# Antibody variants against an ArsR family regulator

The target is an ArsR family transcriptional regulator from Bacillota.

Target sequence: MKDKYEVNAKIFKALSDQNRLKIIHILSDGERCACELLNYFNFTQPTLSHHMKVLIDCELVTSRKEGTWNHYSLVEENAKELVDFLNEIIYPERE

Starting antibody Fv, numbered sequentially along each chain: VH: QVQLVQSGAEVKKPGSSVKVSCKASGGNFLSSEIHWVRQAPGQGLEWIGRILNKSLKTNYNQKFKGRATITADKSTSTAYMELSSLRSEDTAVYYCARIDPSSGPMLEYWGQGTLVTVSS VL: QIQLTQSPSSLSASVGDRVTITCSASSSVNRMYWYQQKPGKAPKAWIYYTNKLESGVPSRFSGSGSGTDYTLTISSLQPEDFATYYCQQANSLPWTFGGGTKVEIK

Structure prediction before any mutation:
């Protein structure tokens, strides 16, 4: 069993970027294509690909290809576990 | 303040085309997307399609396959929706609307609507 | 595509009544969005992210739900609330709206 602090520390490092936080917020509405994400950011497709790789490597995001575009989705279970972890360490008597 | 101003009402014959404009002011046009929604008299709302203003990528409701064309002109901050091969059932008020990503995919700002009447 | 079925299609109610409008999706969605429309006017954004009120929307309005079943509730109906309400999903393209619920004066 992986240490919950080690697992969640990797996720928090992935989220220590304002663009990646905004990406997570956008994906909370459902699957979005790279074209939609590029519409909201002032950066290039290689920069987006870098951010998405960071989020995929920590398993917060998954991708699929459709034609020439990647489509990205939040991994809902892992996002919930992150929120639960943070609640547990801040409010240990409640969670 | 974000504002969307649409072109005026049009009367068209069956088989013709109509092109409705939507001029945006306020906010950042390039970081937004413009959606088109119509409402036939006494009926509900129907999504036609959208354009991503930066990339100009479009998506359409399959119901309008091959008949709807959405474009945008970045230099004038204006979006257009053209509907071809008009039929009487295309009589409706056509709206443009813009999202604000901070509120999710909510159509926050709406144009005043453009009545398109198709009659023989 | 995801179909949204609103119920009821219309209702008559008195000022002060509690009103509940339902929106049922043909498949699961993450969020529901609601619009208010008065005759001759464009729709207004009303409730986003299922349960968050747009600026200027009175606190007597609330939204709830998850999965396929969502509701808009008015706890104590006021004269200015007589309008048609539409739900909308944006989980997948094409975006779809419910058929609308017209709230009328009894």
């Amino acid at each position: 069993m992986k240490d919950k602090y080690e697992v969640n520390a990797k996720i928090f490092k992935a989220l220590s970027d304002q663009n990646r936080l905004k990406i997570i917020h956008i994906l909370s509405d459902g699957e979005r294509c790279a074209c939609e994400l590029l519409n909201y950011f002032n950066f290039t497709q290689p920069t987006l690909s870098h951010h998405m790789k960071v989020l995929i490597d920590c398993e917060l995001v998954t991708s699929r290809k459709e034609g020439t575009w990647n489509h990205y989705s939040l991994v809902e279970e892992n996002a919930k576990e992150l929120v639960d972890f943070l609640n547990e360490i801040i409010y240990p008597e409640r969670e | 303040q974000v504002q969307l101003v649409q072109s005026g009402a049009e009367v068209k014959k069956p088989g013709s085309s109509v092109k409705v404009s939507c001029k945006a002011s306020g906010g950042n046009f390039l970081s937004s997307e413009i959606h088109w929604v119509r409402q036939a008299p006494g009926q509900g709302l129907e999504w036609i399609g959208r354009i991503l203003n930066k990339s100009l990528k479009t998506n359409y409701n399959q119901k309008f396959k091959g008949r709807a064309t959405i474009t945008a002109d970045k230099s004038t901050s204006t979006a257009y929706m053209e509907l071809s091969s008009l039929r009487s059932e295309d009589t409706a008020v056509y709206y443009c609307a813009r999202i604000d990503p901070s509120s999710g995919p909510m159509l926050e700002y709406w144009g005043q609507g453009t009545l398109v009447t198709v009659s023989s | 595509q995801i179909q949204l079925t609103q119920s009821p299609s219309s209702l008559s109610a008195s000022v002060g009544d509690r009103v509940t409008i339902t929106c049922s999706a043909s498949s699961s969605v993450n969020r529901m969005y609601w619009y208010q429309q008065k005759p001759g006017k464009a729709p207004k954004a009303w409730i986003y992210y299922t349960n968050k009120l747009e600026s200027g929307v009175p606190s007597r309005f609330s939204g709830s739900g998850s999965g396929t079943d969502y509701t808009l509730t008015i706890s104590s109906l006021q004269p200015e609330d007589f309008a048609t309400y539409y739900c909308q999903q944006a989980n997948s393209l094409p975006w779809t709206f419910g058929g609308g619920t017209k709230v009328e004066i009894k």

All structures and binding changes here are computational predictions, not measurements.

## Heavy R to P at position 50

Heavy R50, in CDR-H2, lies against target E36 and forms a salt bridge with it. Proline here is predicted to impair binding severely, and the variant has no reliable pose. Losing the charge pair is a likely cause, though proline may also distort the backbone.

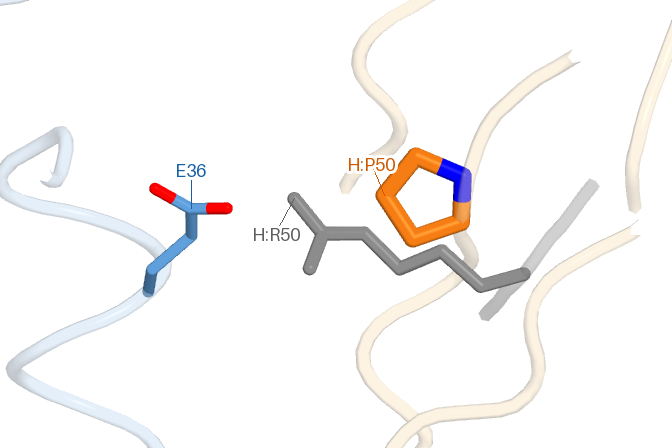
Heavy R to P at position 50 beside target E36, with the old side chain gray, the new one orange and the target blue. In every panel, a dashed line is a polar contact in that particular model; only those that persist from model to model count as bonds in the text.

## Heavy E to I at position 33 and light N to R at position 30

Heavy E33 hydrogen-bonds to target Y40, while light N30 only grazes target S28, D29, G30 and E76. Together, the changes leave predicted binding about level, so the baseline stays.

The isoleucine rests against target E36 and Y40. The arginine bonds to the backbone of target S28 and forms a salt bridge with E76. Heavy R50 loses its packing against target E36, so gains and losses may cancel.

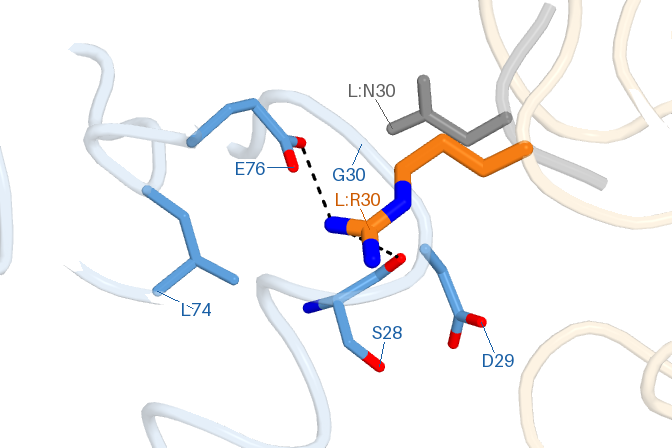
Light N to R at position 30, near target S28, D29, G30 and E76.

## Heavy I to L at position 99

Heavy I99, in CDR-H3, sits against target Y40. The calculation is essentially indifferent to leucine, which is not kept. It scarcely reaches Y40, and heavy K57 loses contact with target W69, suggesting that neither contact is decisive.

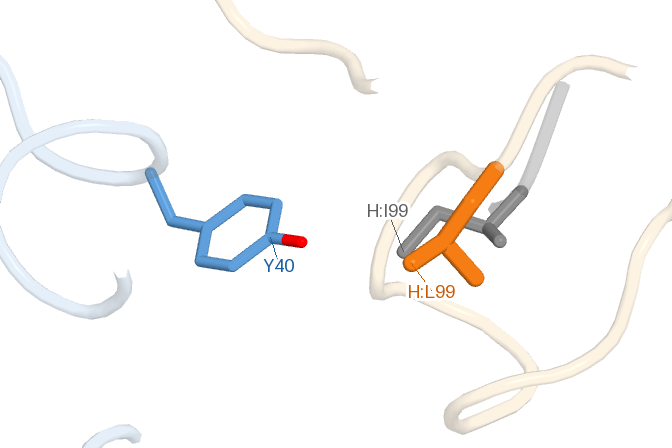
Heavy I to L at position 99, beside target Y40.

## Heavy R to H at position 50 and K to E at position 54

Heavy R50 pairs with target E36, and heavy K54 hydrogen-bonds to the backbone of target L38 and F41 and, through its own backbone, to N39. This variant is strongly disfavored by the calculation, and no dependable pose emerges. Removing positive charges and adding a negative one plausibly suits this acidic site poorly, but the two effects cannot be separated.

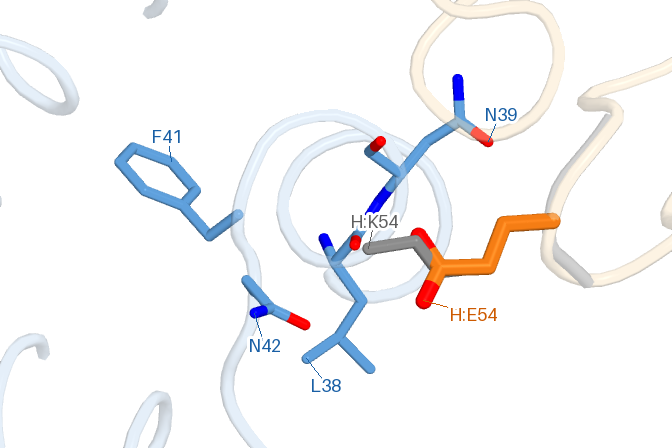
Heavy K to E at position 54, laid onto the baseline pose near target L38, N39, F41 and N42.

## Heavy S to P at position 32 and light R to K at position 31

The backbone of heavy S32 bonds to target N39, and light R31 brushes target S28 and D29. The pair of changes is expected to hurt badly, with the pose left uncertain. Proline restricts the backbone and removes its amide hydrogen, while lysine offers fewer hydrogen bonds than arginine. Either could matter.

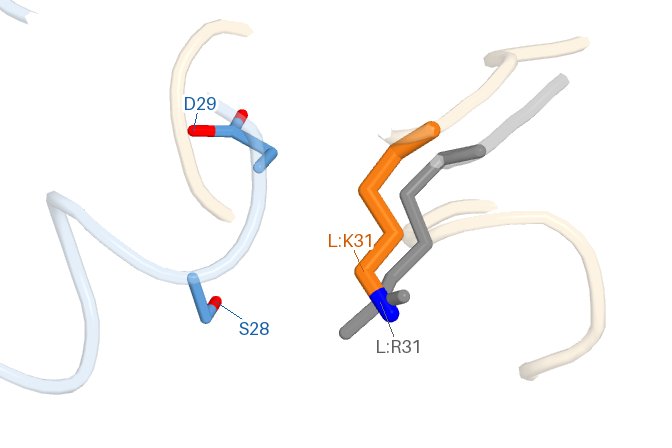
Light R to K at position 31, near target S28 and D29.

## Light R to S at position 31 and N to H at position 91

Both residues make only glancing contact, light R31 with target S28 and D29, and light N91 with target D29 and R32. The modelled interface deteriorates sharply, leaving no trustworthy pose. Such faint contacts do not explain so large an effect.

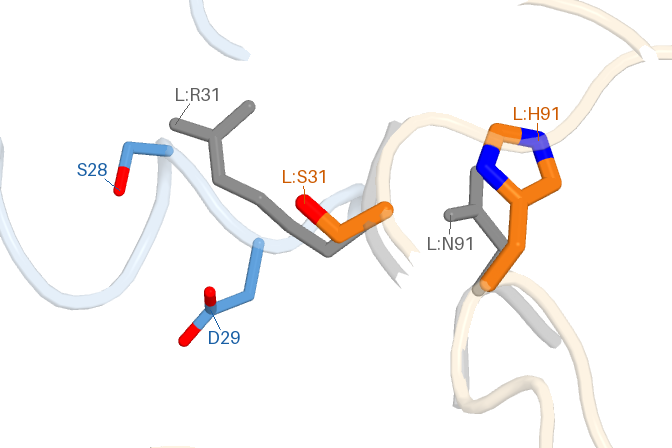
Light R to S at position 31 and N to H at position 91, laid onto the baseline pose near target S28 and D29.

## Light Y to R at position 49

Light Y49, in CDR-L2, hydrogen-bonds to target H25. Arginine is predicted to improve binding, and this variant becomes the baseline.

The new side chain lies against target H25 and forms a salt bridge with D29. Light R31 also gains a salt bridge to target D29 and a bond to the S28 backbone, while heavy P105 meets target R32. A long, positive side chain probably complements the aspartate better than neutral tyrosine does.

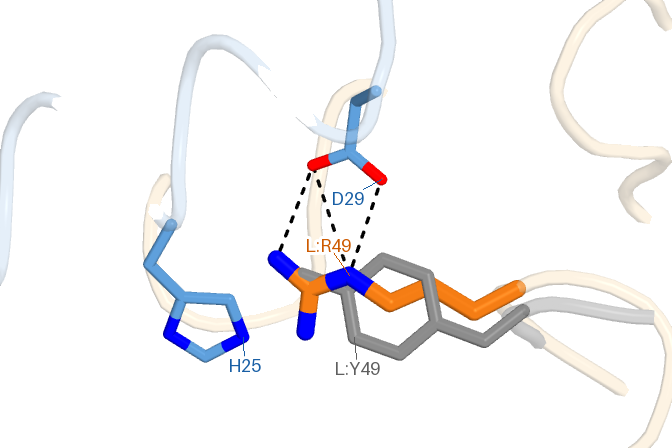
Light Y to R at position 49, with target H25 and D29.

## Heavy P to L at position 101

Heavy P101, in CDR-H3, rests on target Y40. With leucine the modelled interface improves, and the change is carried forward.

Leucine contacts target R32 and Y40, and its backbone hydrogen-bonds to Y40. Heavy D100 takes over from I99 against that tyrosine, heavy S102 reaches target I26, and light N91 gains a backbone bond with target E31. Leucine's longer reach and free backbone amide may both contribute.

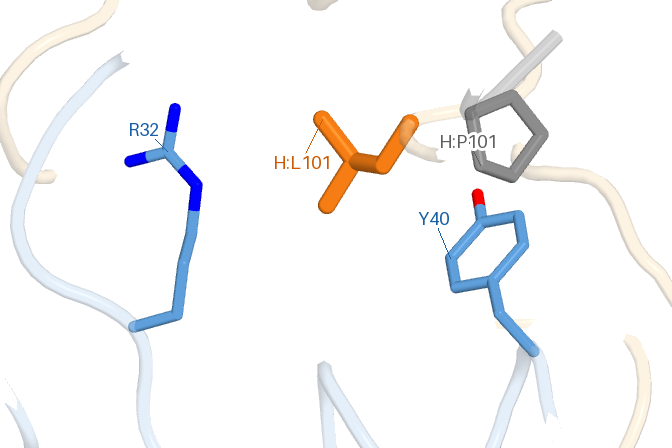
Heavy P to L at position 101, with target R32 and Y40.

## Heavy L to I at position 52

Heavy L52 nestles against target C35, E36 and N39. Isoleucine is expected to hurt and is set aside. It keeps C35 and E36 but loses N39, and the bonds from heavy S32 to target N39 and heavy E33 to target Y40 disappear. Branching closer to the backbone seems to disturb the local fit.

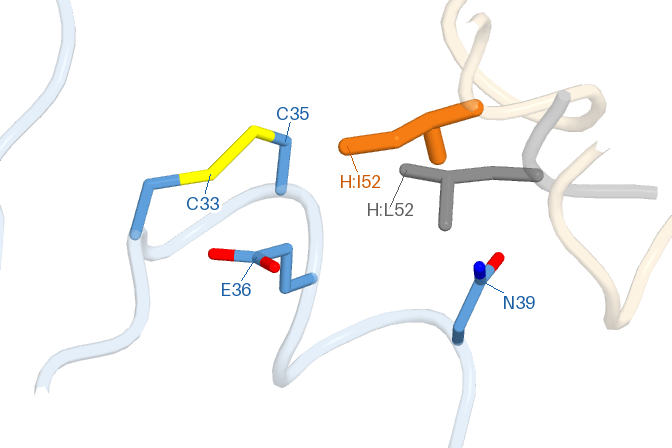
Heavy L to I at position 52, among target C33, C35, E36 and N39.

## Heavy N to I at position 53

Heavy N53 only skims target N39. Isoleucine makes little predicted difference, and the baseline holds. Its contact is equally faint, which may explain the tolerance, although CDR-H3 loses some contact with target I26 and Y40.

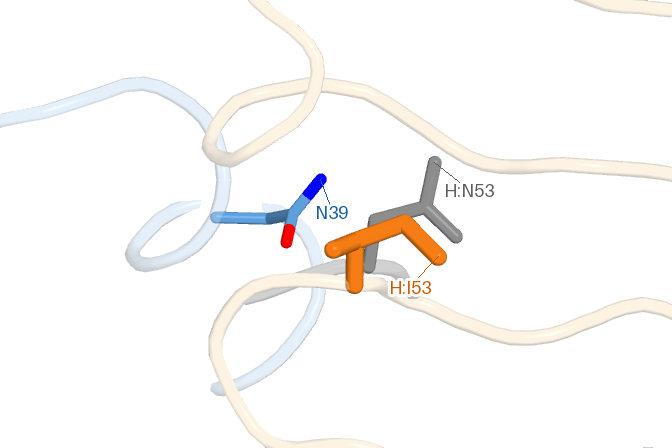
Heavy N to I at position 53, near target N39.

## Heavy L to Y at position 52

Tyrosine replaces the heavy-chain leucine lying against target C35, E36 and N39. The calculation strongly disfavors it. Of those contacts only N39 remains, and heavy S32 loses its bond to that residue. The ring is probably too bulky for the space.

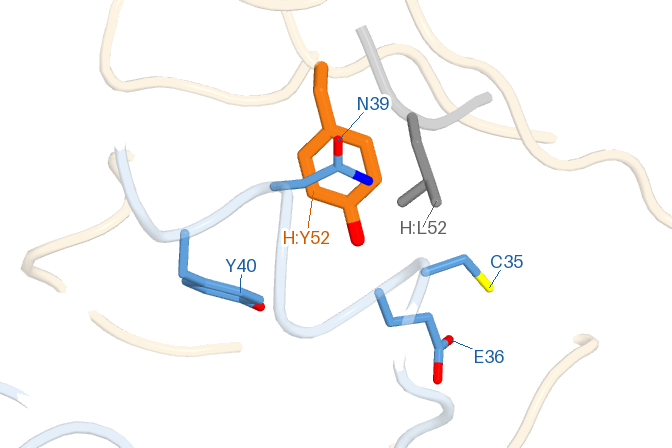
Heavy L to Y at position 52, with target C35, E36, N39 and Y40.

## Light N to D at position 30

In the current baseline, light N30 hydrogen-bonds to target E76 and the backbone of S28. Aspartate is predicted to impair binding. It makes no lasting target contact, although light R31 picks up a salt bridge to target E76. The likely reason is that aspartate cannot donate hydrogen bonds as asparagine does, and its charge repels E76.

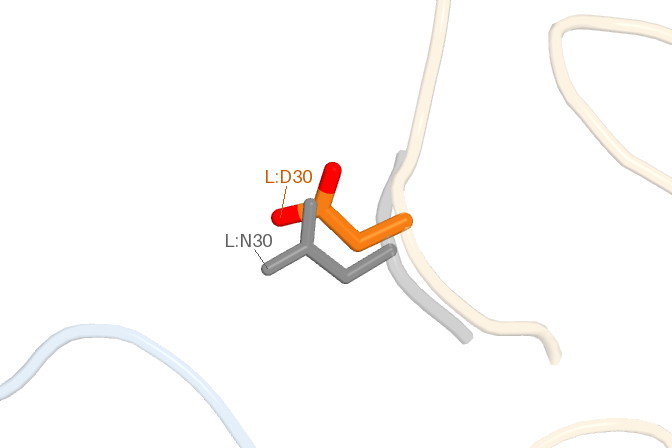
Light N to D at position 30, with the baseline binder laid onto the new pose and no target residue close enough to draw.

## Heavy K to V at position 54 and light L to H at position 93

Heavy K54 contacts target N39 and bonds to the F41 backbone, while light L93 hardly reaches target E36. The modelled interface deteriorates with these changes.

Valine preserves the N39 contacts but loses the F41 bond, and histidine stays peripheral. Heavy L101 also loses its backbone bond to target Y40. The missing lysine amine is a plausible cause, though neither change is tested alone.

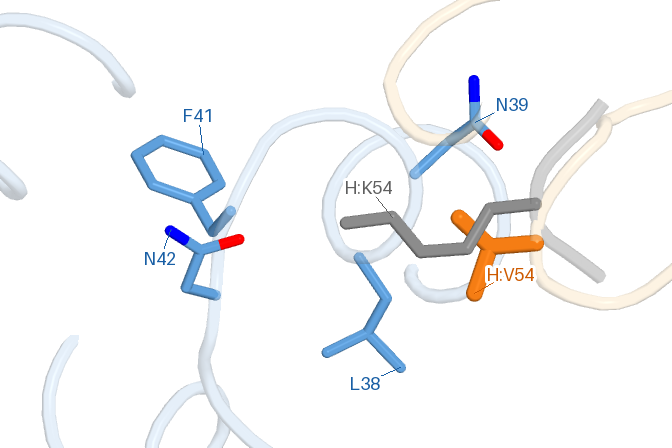
Heavy K to V at position 54, near target L38, N39, F41 and N42.

## Light R to S at position 31

Light R31, in marginal contact with target S28 and D29 in this baseline, now changes alone. Serine is expected to hurt greatly, and no convincing pose results. This suggests it could also account for the earlier outcome alongside light H91. Arginine may supply useful charge near target D29 or support its own loop, but the contacts do not settle this.

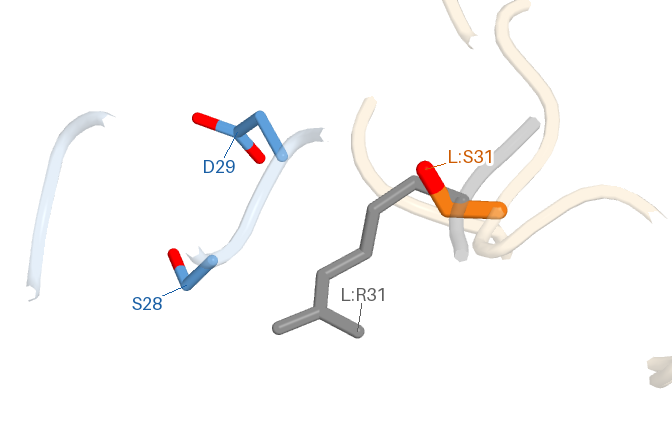
Light R to S at position 31, laid onto the baseline pose near target S28 and D29.

## Heavy L to F at position 52

Phenylalanine takes the place of heavy L52 against target C35, E36 and N39. It is predicted to impair binding severely. The ring finds no stable contact, and heavy S32 and K54 lose their backbone bonds to target N39. As with isoleucine and tyrosine, shape appears to matter more than hydrophobicity.

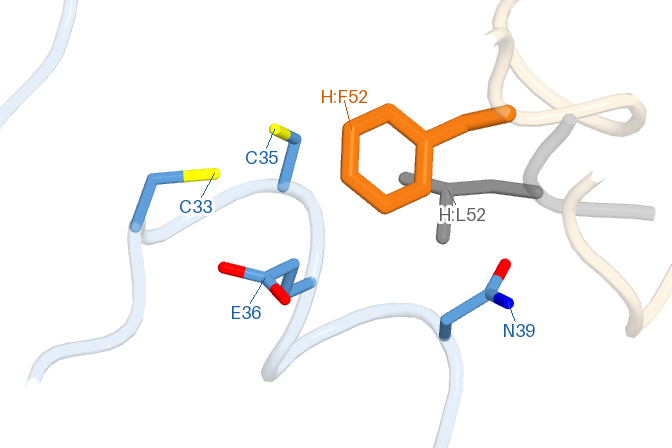
Heavy L to F at position 52, with target C33, C35, E36 and N39.

## Heavy S to V at position 55 and G to S at position 104

Heavy S55 lightly touches target N39, as heavy G104 does target D29. The combination is favored by the calculation, and both changes enter the baseline.

Valine settles against target L38 and N39 and bonds to N39 through its backbone, while the new serine remains at the fringe. Heavy E33 and S102 add contacts with target Y40, and heavy L101 reaches target E36. Valine's added nonpolar surface is a plausible explanation, but no variant isolates it.

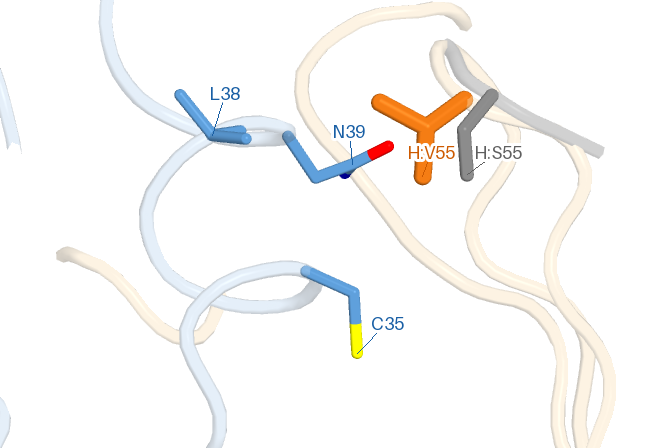
Heavy S to V at position 55, with target C35, L38 and N39.

## Light Y to H at position 33

Light Y33 hydrogen-bonds to target D29. Histidine is expected to hurt, so tyrosine stays. The shorter side chain makes no consistent target contact, probably because it cannot span the distance to D29. Heavy K57 and L101 also lose their contacts with target W69 and E36, respectively.

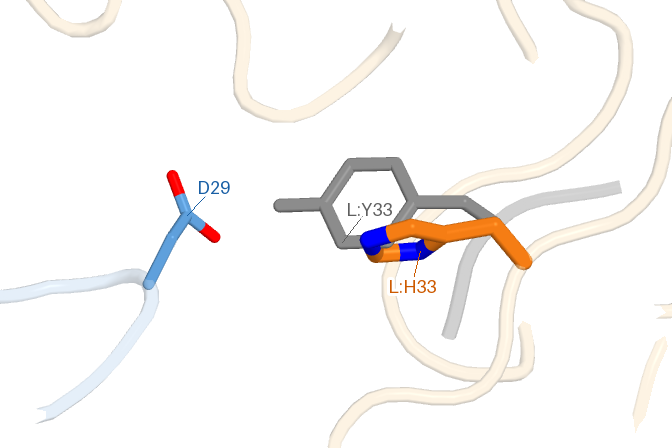
Light Y to H at position 33, near target D29.

## The final design and what the target wants

The best variant combines light Y to R at position 49 with heavy S to V at position 55, P to L at position 101 and G to S at position 104. It is predicted to bind far better than the start, with moderate confidence in the modelled interface.

Final sequence: VH: QVQLVQSGAEVKKPGSSVKVSCKASGGNFLSSEIHWVRQAPGQGLEWIGRILNKVLKTNYNQKFKGRATITADKSTSTAYMELSSLRSEDTAVYYCARIDLSSSPMLEYWGQGTLVTVSS VL: QIQLTQSPSSLSASVGDRVTITCSASSSVNRMYWYQQKPGKAPKAWIYRTNKLESGVPSRFSGSGSGTDYTLTISSLQPEDFATYYCQQANSLPWTFGGGTKVEIK

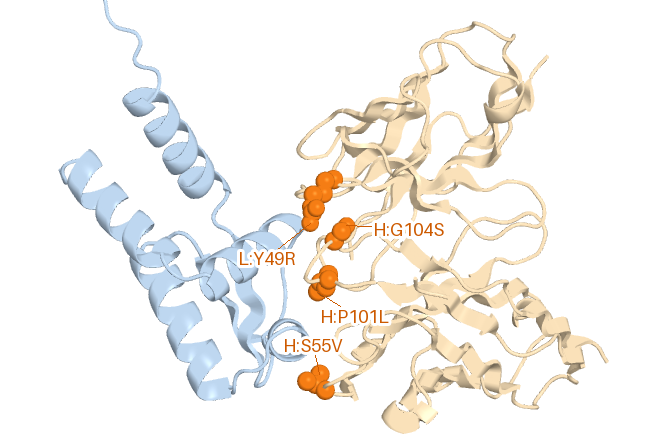
The final complex, with the target pale blue, the binder pale orange and side chains that differ from the start as orange spheres.

Along target C35 to N42, the predictions favor closely fitted aliphatic side chains among polar contacts. Heavy position 52 prefers leucine, heavy L101 covers target Y40 and its surroundings, and heavy V55, favored together with S104, lies against target L38 and N39. They also favor keeping heavy R50 opposite target E36, a long hydrogen-bond donor at heavy 54, and the backbone bonds to target N39.

Around target H25, S28, D29 and E76, the predictions favor positive charge and hydrogen-bond donors from the light chain: arginine at 31 and 49, tyrosine at 33, and a donor such as asparagine at 30.

The calculation argues against aromatic rings or isoleucine at heavy 52, proline at heavy 50, aspartate at light 30, and shorter side chains at light 31 and 33. Heavy 53 and 99 tolerate the changes tried, but light R31 shows that a residue with little visible contact can still matter greatly to predicted binding.